Side-chain edits in a minibinder designed against ribosomal protein uL23

The target is uL23, a protein of the large ribosomal subunit, from Gemmatimonadota. Its site combines nonpolar side chains with accessible backbone, drawn from the N-terminal region, a central helix and the C-terminal tail.

Target sequence: MSSLYRTIVRPLITERTSAAYQDRGEYTFEVAPDATKLNIKEAVERLFGVKVTGVWTSIARGKARRVGQSIGRRPHTKKAIVKLRDGDTIAIFEG

Starting sequence of the 84-residue binder: GIEKFQRRLREAFEEAKKAGNKKEASKILKKGFKKELKLMKADVRRKGGNVLEAVREFTNLYLELLVDLMEEMDAKEAAQAANQ

The predicted pose of the binder on its target:
């Protein structure tokens, strides 16, 4: 049975996403490709014990075209940017 | 590298499983994660290692354990409800 918790695949920790946290209080995750904004909101709230006030999703491609090879294309990944209620934090992004 | 901090996080996971509810369980694991993350970053930085890469690996483990914890606690609650 697939779990709502597995909607969240991993936190995305880069210089850019750290800046988004610092500047706007936004947290970025890779999420399941079929996740809806409601799924993501509920999963984050239950996993981290926080309240989510906004969710934005986008499709990110791990595209590195291979010249002369047609072996497998990189799968698309889905990202979610999550904004929390004032005062709530997710410790993963401190740092 | 970071194996000793990962082990300590797994110990926090085992402690968290003993909690009476999901909220307390996740709080225990989160506390362990925050403690070991801080220590791990300091150790990696002191050894001249790649702090960002270590943070990625450690936070991936934390999320995996948190998901496992929540699923395990849900299963326990469901089993208890069925035995009423």
């Amino acid at each position: 049975m697939s779990s709502l918790y597995r909607t969240i695949v991993r936190p995305l920790i880069t210089e850019r996403t750290s800046a988004a946290y610092q500047d706007r209080g936004e947290y970025t995750f890779e999420v399941a490709p079929d996740a809806t904004k409601l799924n993501i909101k509920e999963a984050v709230e239950r996993l981290f014990g926080v309240k989510v006030t906004g969710v934005w999703t986008s499709i990110a491609r791990g595209k590195a075209r291979r010249v002369g090879q047609s072996i497998g294309r990189r799968p698309h990944t889905k990202k979610a940017i999550v904004k929390l209620r004032d005062g709530d934090t997710i410790a993963i992004f401190e740092g | 590298g970071i194996e000793k901090f990962q082990r300590r996080l797994r110990e926090a996971f085992e402690e968290a499983k003993k909690a009476g509810n999901k909220k307390e369980a996740s709080k225990i694991l989160k506390k362990g994660f925050k403690k070991e993350l801080k220590l791990m970053k300091a150790d990696v930085r002191r050894k001249g290692g790649n702090v960002l890469e270590a943070v990625r690996e450690f936070t991936n483990l934390y999320l995996e354990l948190l998901v496992d914890l929540m699923e395990e606690m849900d299963a326990k609650e469901a089993a208890q409800a069925a035995n009423q």

Binder helix 3 runs along target residues Ser3 to Ile13 and covers Leu47 and Phe48, while binder helix 2 meets the target around Ala91 and Ile92. All structures and effects on binding are computed, and none has been tested by experiment. Every edit is made in the binder, on the best design so far.

Trial 1 makes Phe33His in helix 2, where the phenyl ring rests on target Ala91 and Ile92. With this edit, predicted affinity holds steady, and Phe33 stays. The histidine hydrogen-bonds to the backbone of Ala91, but the ring's packing is lost, as are contacts from binder Lys34 and Leu63. Gain and loss may cancel.

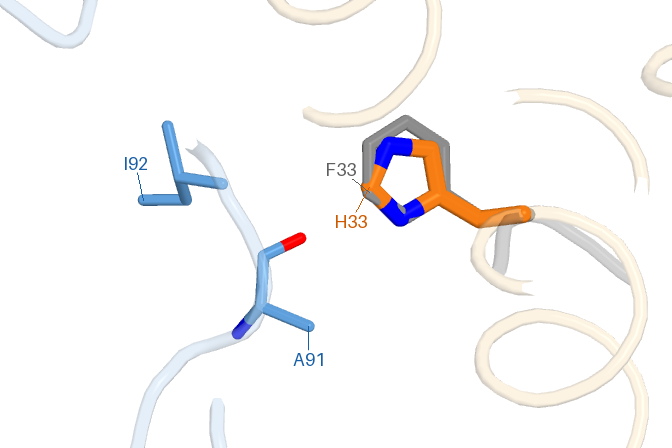
Phe33His is shown with the old side chain in gray, the new one in orange, and target Ala91 and Ile92 in blue. In every panel, a dashed line is a polar contact in that particular model; only those that persist from model to model count as bonds in the text.

Trial 2, Lys41Arg, replaces a helix 2 lysine that grazes target Glu94 and Gly95. The edit has no clear effect on modeled binding and is set aside. Arginine lies against Gly95, but a terminal glycine probably offers too little surface to matter.

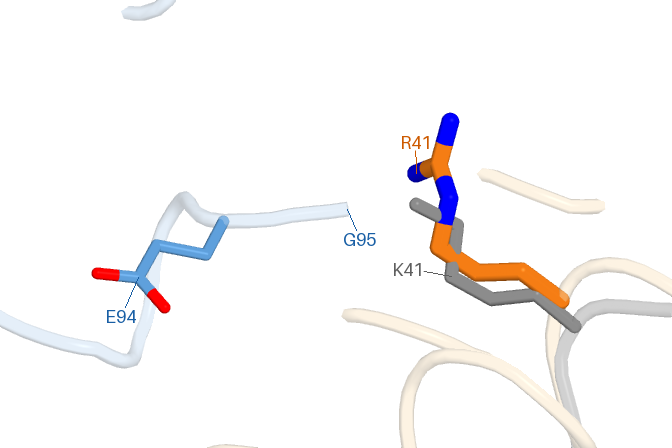
Lys41Arg is shown with target Glu94 and Gly95.

Trial 3 introduces Lys30Gln in helix 2, where the lysine has no persistent target contact. The computed association is essentially unaltered, and Lys30 remains. Glutamine reaches target Ala91 while binder Glu71 stops packing against target Ser3, apparently an exchange of minor contacts.

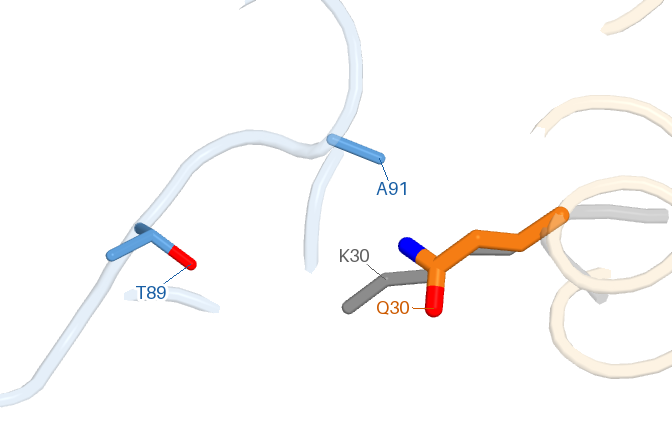
Lys30Gln is shown with target Thr89 and Ala91.

Trial 4, Leu37Lys, changes a helix 2 leucine that only brushes target Ala91 and Glu94. The predicted effect on binding is favorable, and the edit is carried forward. Lysine donates hydrogen bonds to the backbone of target Ile92 and Glu94. Its long, amine-tipped side chain likely suits the tail's carbonyl oxygens, which leucine cannot engage.

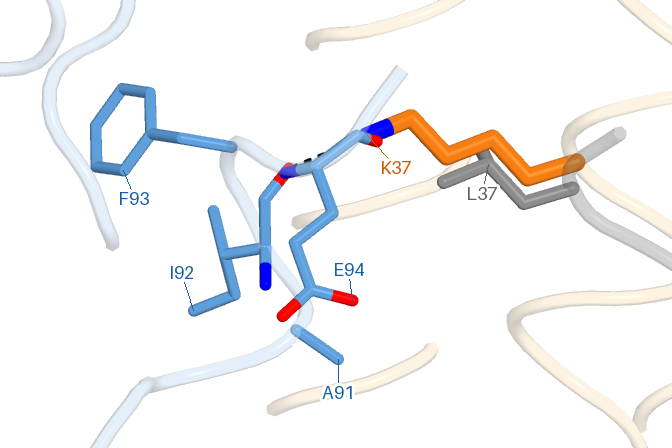
Leu37Lys is shown with target Ala91, Ile92, Phe93 and Glu94.

Trial 5 makes Leu66Met in helix 3, where leucine sits against target Leu47 and Phe48. Bearing methionine, the binder is expected to bind less strongly, so Leu66 stays. Methionine keeps Leu47 but loses Phe48, which binder Leu63 now touches. Branched leucine seems to fill this nonpolar patch better than a flexible, unbranched chain.

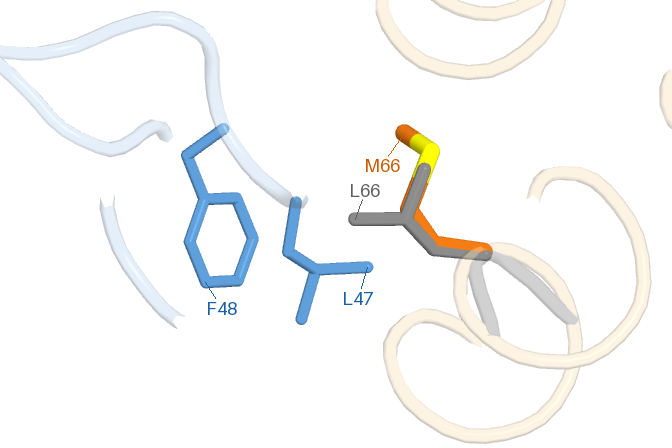
Leu66Met is shown with target Leu47 and Phe48.

Trial 6, Val67Lys, replaces a helix 3 valine in contact with target Tyr5, Arg6 and Leu47. The variant is predicted to bind more strongly and becomes the best design so far. Lysine preserves those contacts and hydrogen-bonds to the backbone of target Ile8 and Val9. Binder Glu64 also gains a salt bridge to Arg6, and binder Leu63 meets target Phe48. These additions presumably outweigh the cost of placing a positive charge near Arg6.

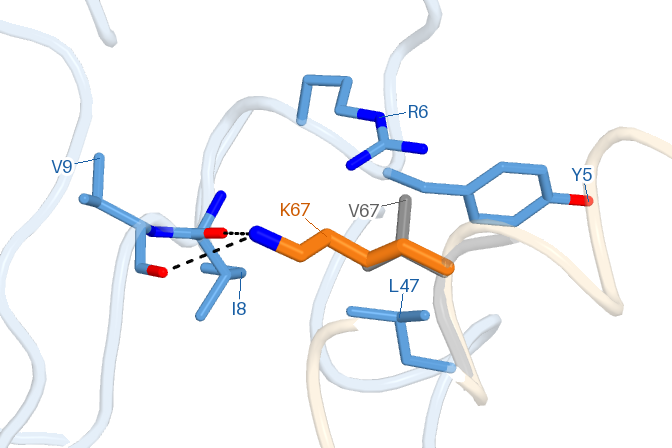
Val67Lys is shown with target Tyr5, Arg6, Ile8, Val9 and Leu47.

Trial 7 introduces Arg56Gln in helix 3, where arginine hydrogen-bonds to the backbone of target Ile13. Modeled affinity stays level, and Arg56 is retained. Glutamine bonds to the backbone of target Pro11 and Ile13 and leans on Ile13, while binder Leu52 reaches target Glu15. The contacts do not explain why these additions bring no benefit.

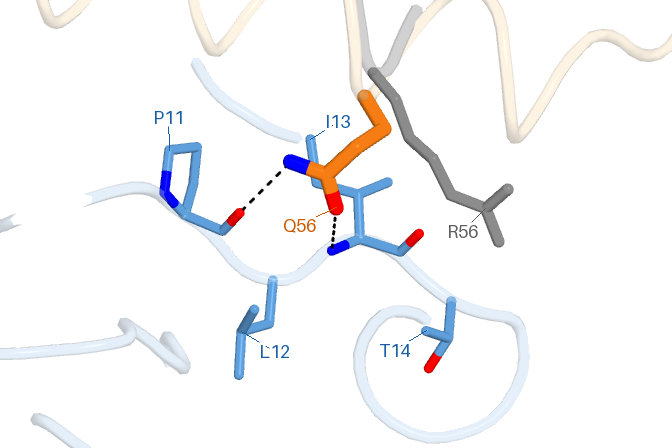
Arg56Gln is shown with target Pro11, Leu12, Ile13 and Thr14.

Trial 8, Thr59Ser, removes a methyl group from a helix 3 residue lying against target Ile13 and Ile92. The edit improves predicted binding and is kept. Serine makes only glancing contact with those residues and target Pro11. Reduced contact does not itself explain the gain, but the branched threonine may have crowded this spot.

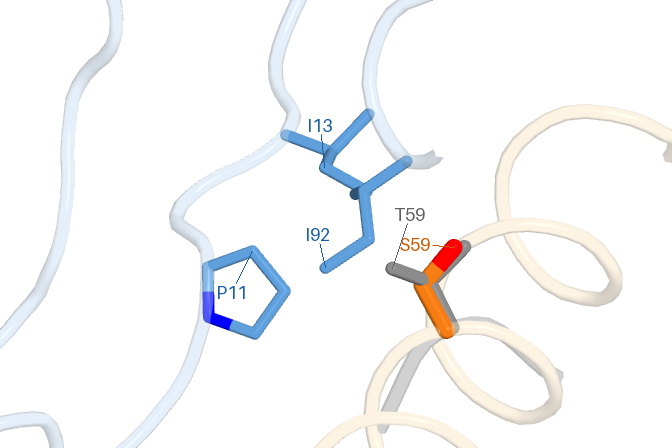
Thr59Ser is shown with target Pro11, Ile13 and Ile92.

Trial 9 makes Lys22Phe in helix 2, where the lysine now just skims target Tyr5. Relative to the best design so far, the computed association weakens, and the edit is dropped. Phenylalanine meets target Leu47, binder Met70 gains target Arg46 and Leu47, and binder Ser59 settles on target Ile92. However, binder Leu63 loses target Phe48, and binder Glu71 loses target Ser3. The ring may shift how helix 3 is seated.

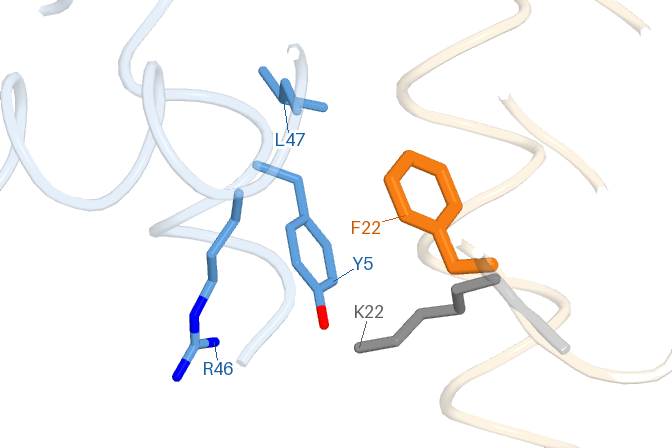
Lys22Phe is shown with target Tyr5, Arg46 and Leu47.

Trial 10, Leu63Tyr, changes a helix 3 leucine nestled against target Arg10, Pro11 and Phe48. The predicted effect is strongly unfavorable, and Leu63 stays. Tyrosine keeps these partners, adds target Ile8, Val9 and Leu47, and hydrogen-bonds to the Ile8 backbone. Meanwhile, target Arg6 loses its salt bridge with binder Glu64 and its contact with binder Lys67. The ring is probably too bulky for this central position and disturbs its neighbors.

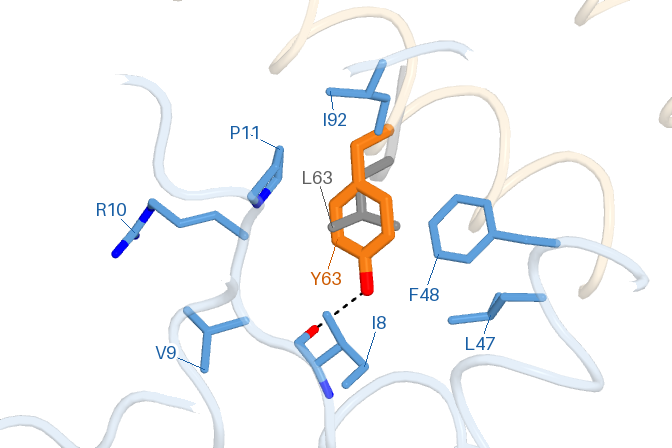
Leu63Tyr is shown with target Ile8 to Pro11, Leu47, Phe48 and Ile92.

Trial 11 introduces Lys30Phe in helix 2, where the lysine by now rests on target Ala91. With this substitution, the binder is expected to bind less strongly, and Lys30 remains. Phenylalanine also touches Ala91, but binder Lys34 no longer does. Since glutamine was tolerated earlier, the ring's bulk or nonpolar character is a likelier cause than the lost charge.

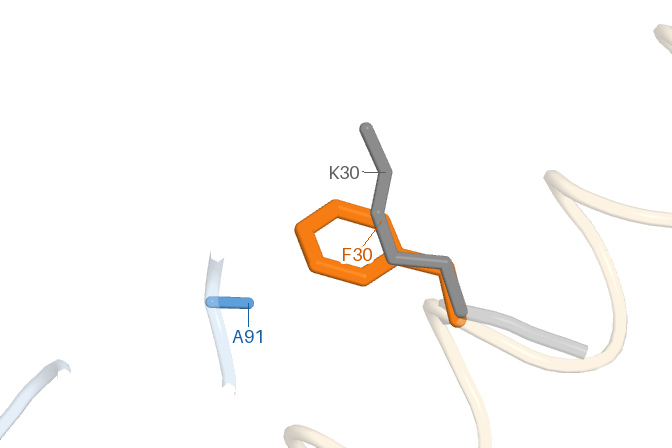
Lys30Phe is shown with target Ala91.

Trial 12, Asn50Asp, alters a binder loop residue with no lasting target contact. The variant is predicted to bind about as strongly and is not adopted. Aspartate likewise finds no partner, so its charge is probably too distant to matter.

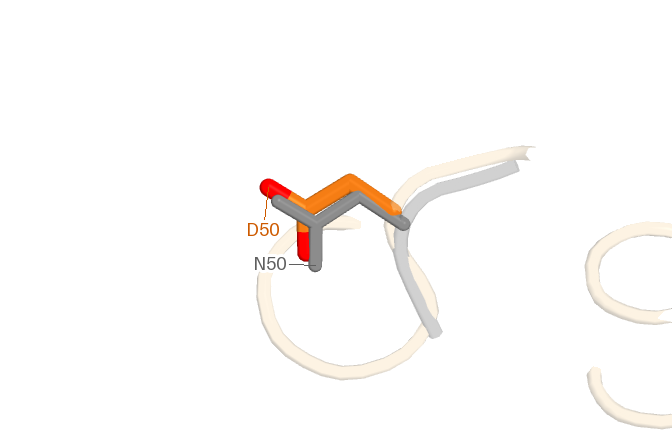
Asn50Asp is shown with no target residue near enough to be drawn.

Trial 13 makes Ser59Ala, removing the hydroxyl from the helix 3 serine that lightly touches target Pro11, Ile13 and Ile92. Computed affinity holds steady, and Ser59 stays. Alanine makes the same faint contacts, suggesting that serine's advantage over threonine comes from its small size.

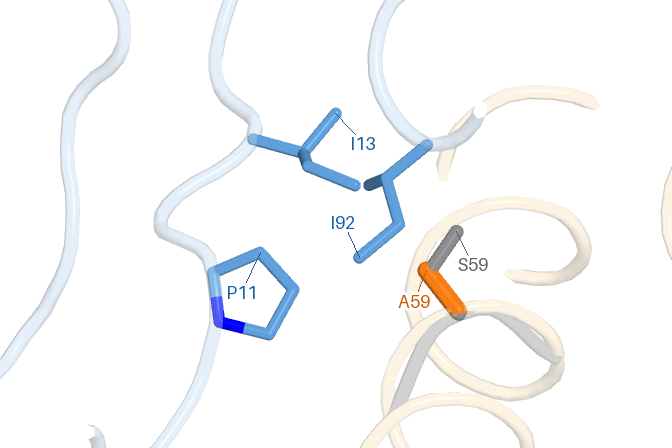
Ser59Ala is shown with target Pro11, Ile13 and Ile92.

Trial 14, Ser59Phe, puts an aromatic ring in place of that same loosely contacting serine. The edit impairs modeled binding and is discarded. The ring presses on target Pro11, Phe48, Ile90 and Ile92, and contacts along the tail rearrange. Binder Lys37 gains a bond to target Ala91, and binder Lys41 and Leu52 reach target Phe93, but binder Lys30, Phe33 and Lys34 lose target Ala91, Ile92 and Glu94, respectively. All the variants here are consistent with a space that best fits a small residue.

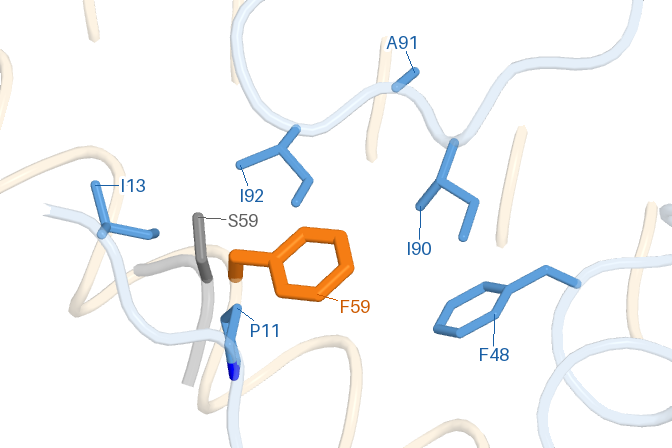
Ser59Phe is shown with target Pro11, Ile13, Phe48 and Ile90 to Ile92.

Trial 15 introduces Met70Ile in helix 3, where methionine lies on target Tyr5. The predicted association weakens, so Met70 is retained. Isoleucine still touches Tyr5, but binder Leu63 loses target Pro11, binder Lys67 loses its bond to target Val9, and binder Glu71 no longer packs against target Ser3. Branching close to the backbone may unsettle the fit along the helix.

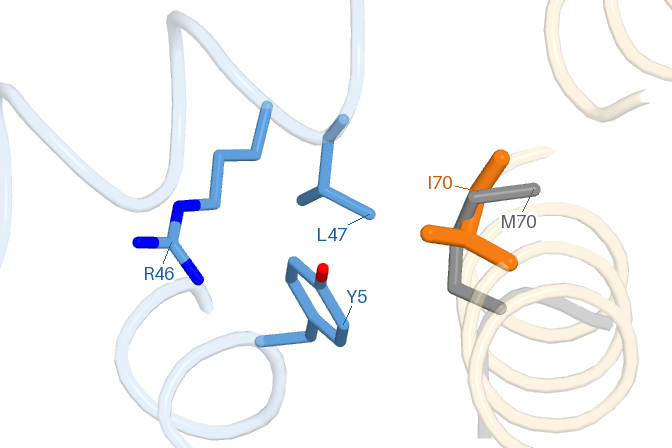
Met70Ile is shown with target Tyr5, Arg46 and Leu47.

Trial 16, Glu71Val, replaces a helix 3 glutamate that contacts target Ser3 and Tyr5, hydrogen-bonds to Ser3 and forms a salt bridge with target Arg6. The computed effect is neutral, and Glu71 stays. Valine touches target Ser2 and Tyr5, while Arg6 parts from binder Glu64 and Lys67. New packing and less repulsion between Lys67 and Arg6 may offset the lost polar contacts.

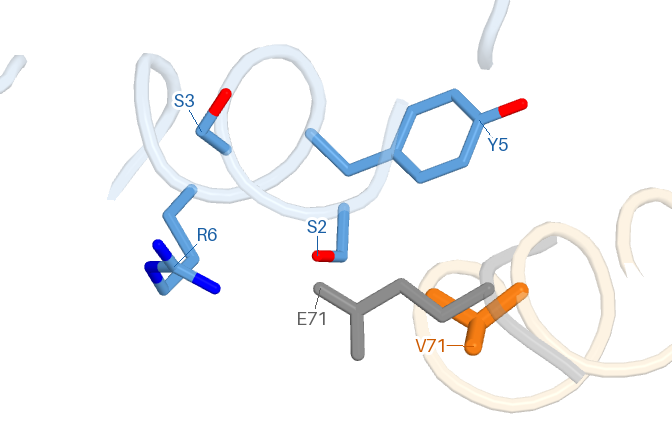
Glu71Val is shown with target Ser2, Ser3, Tyr5 and Arg6.

The best design overall is Leu37Lys/Thr59Ser/Val67Lys. It is predicted to bind far better than the starting design, and its interface is modeled with confidence.

Final sequence: GIEKFQRRLREAFEEAKKAGNKKEASKILKKGFKKEKKLMKADVRRKGGNVLEAVREFSNLYLELLKDLMEEMDAKEAAQAANQ

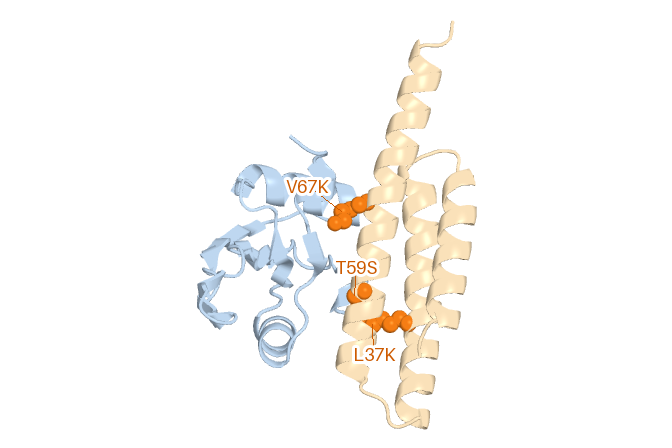
The final complex is shown with the target in pale blue, the binder in pale orange and the side chains that differ from the start as orange spheres.

Against this target, the predictions favor a closely fitted nonpolar center flanked by side chains that reach the target's backbone. At the center, binder Leu63 and Leu66 together cover target Arg10, Pro11, Leu47 and Phe48, binder Phe33 and Tyr62 cover target Ile92, and binder position 59 does best with serine or alanine. On the flanks, lysine is favored at binder position 37, for the backbone of target Ile92 and Glu94, and at position 67, for that of target Ile8 and Val9. Binder Met70 and Asp74 engage target Tyr5, while binder Glu64, Asp68 and Glu71 pair with target Arg6, although Glu71 appears replaceable.

The predictions disfavor aromatic rings at binder positions 22, 30, 59 and especially 63, even where they add contacts, along with methionine at 66 and isoleucine at 70. They favor new hydrogen bonds to the target's backbone that leave the surrounding packing intact.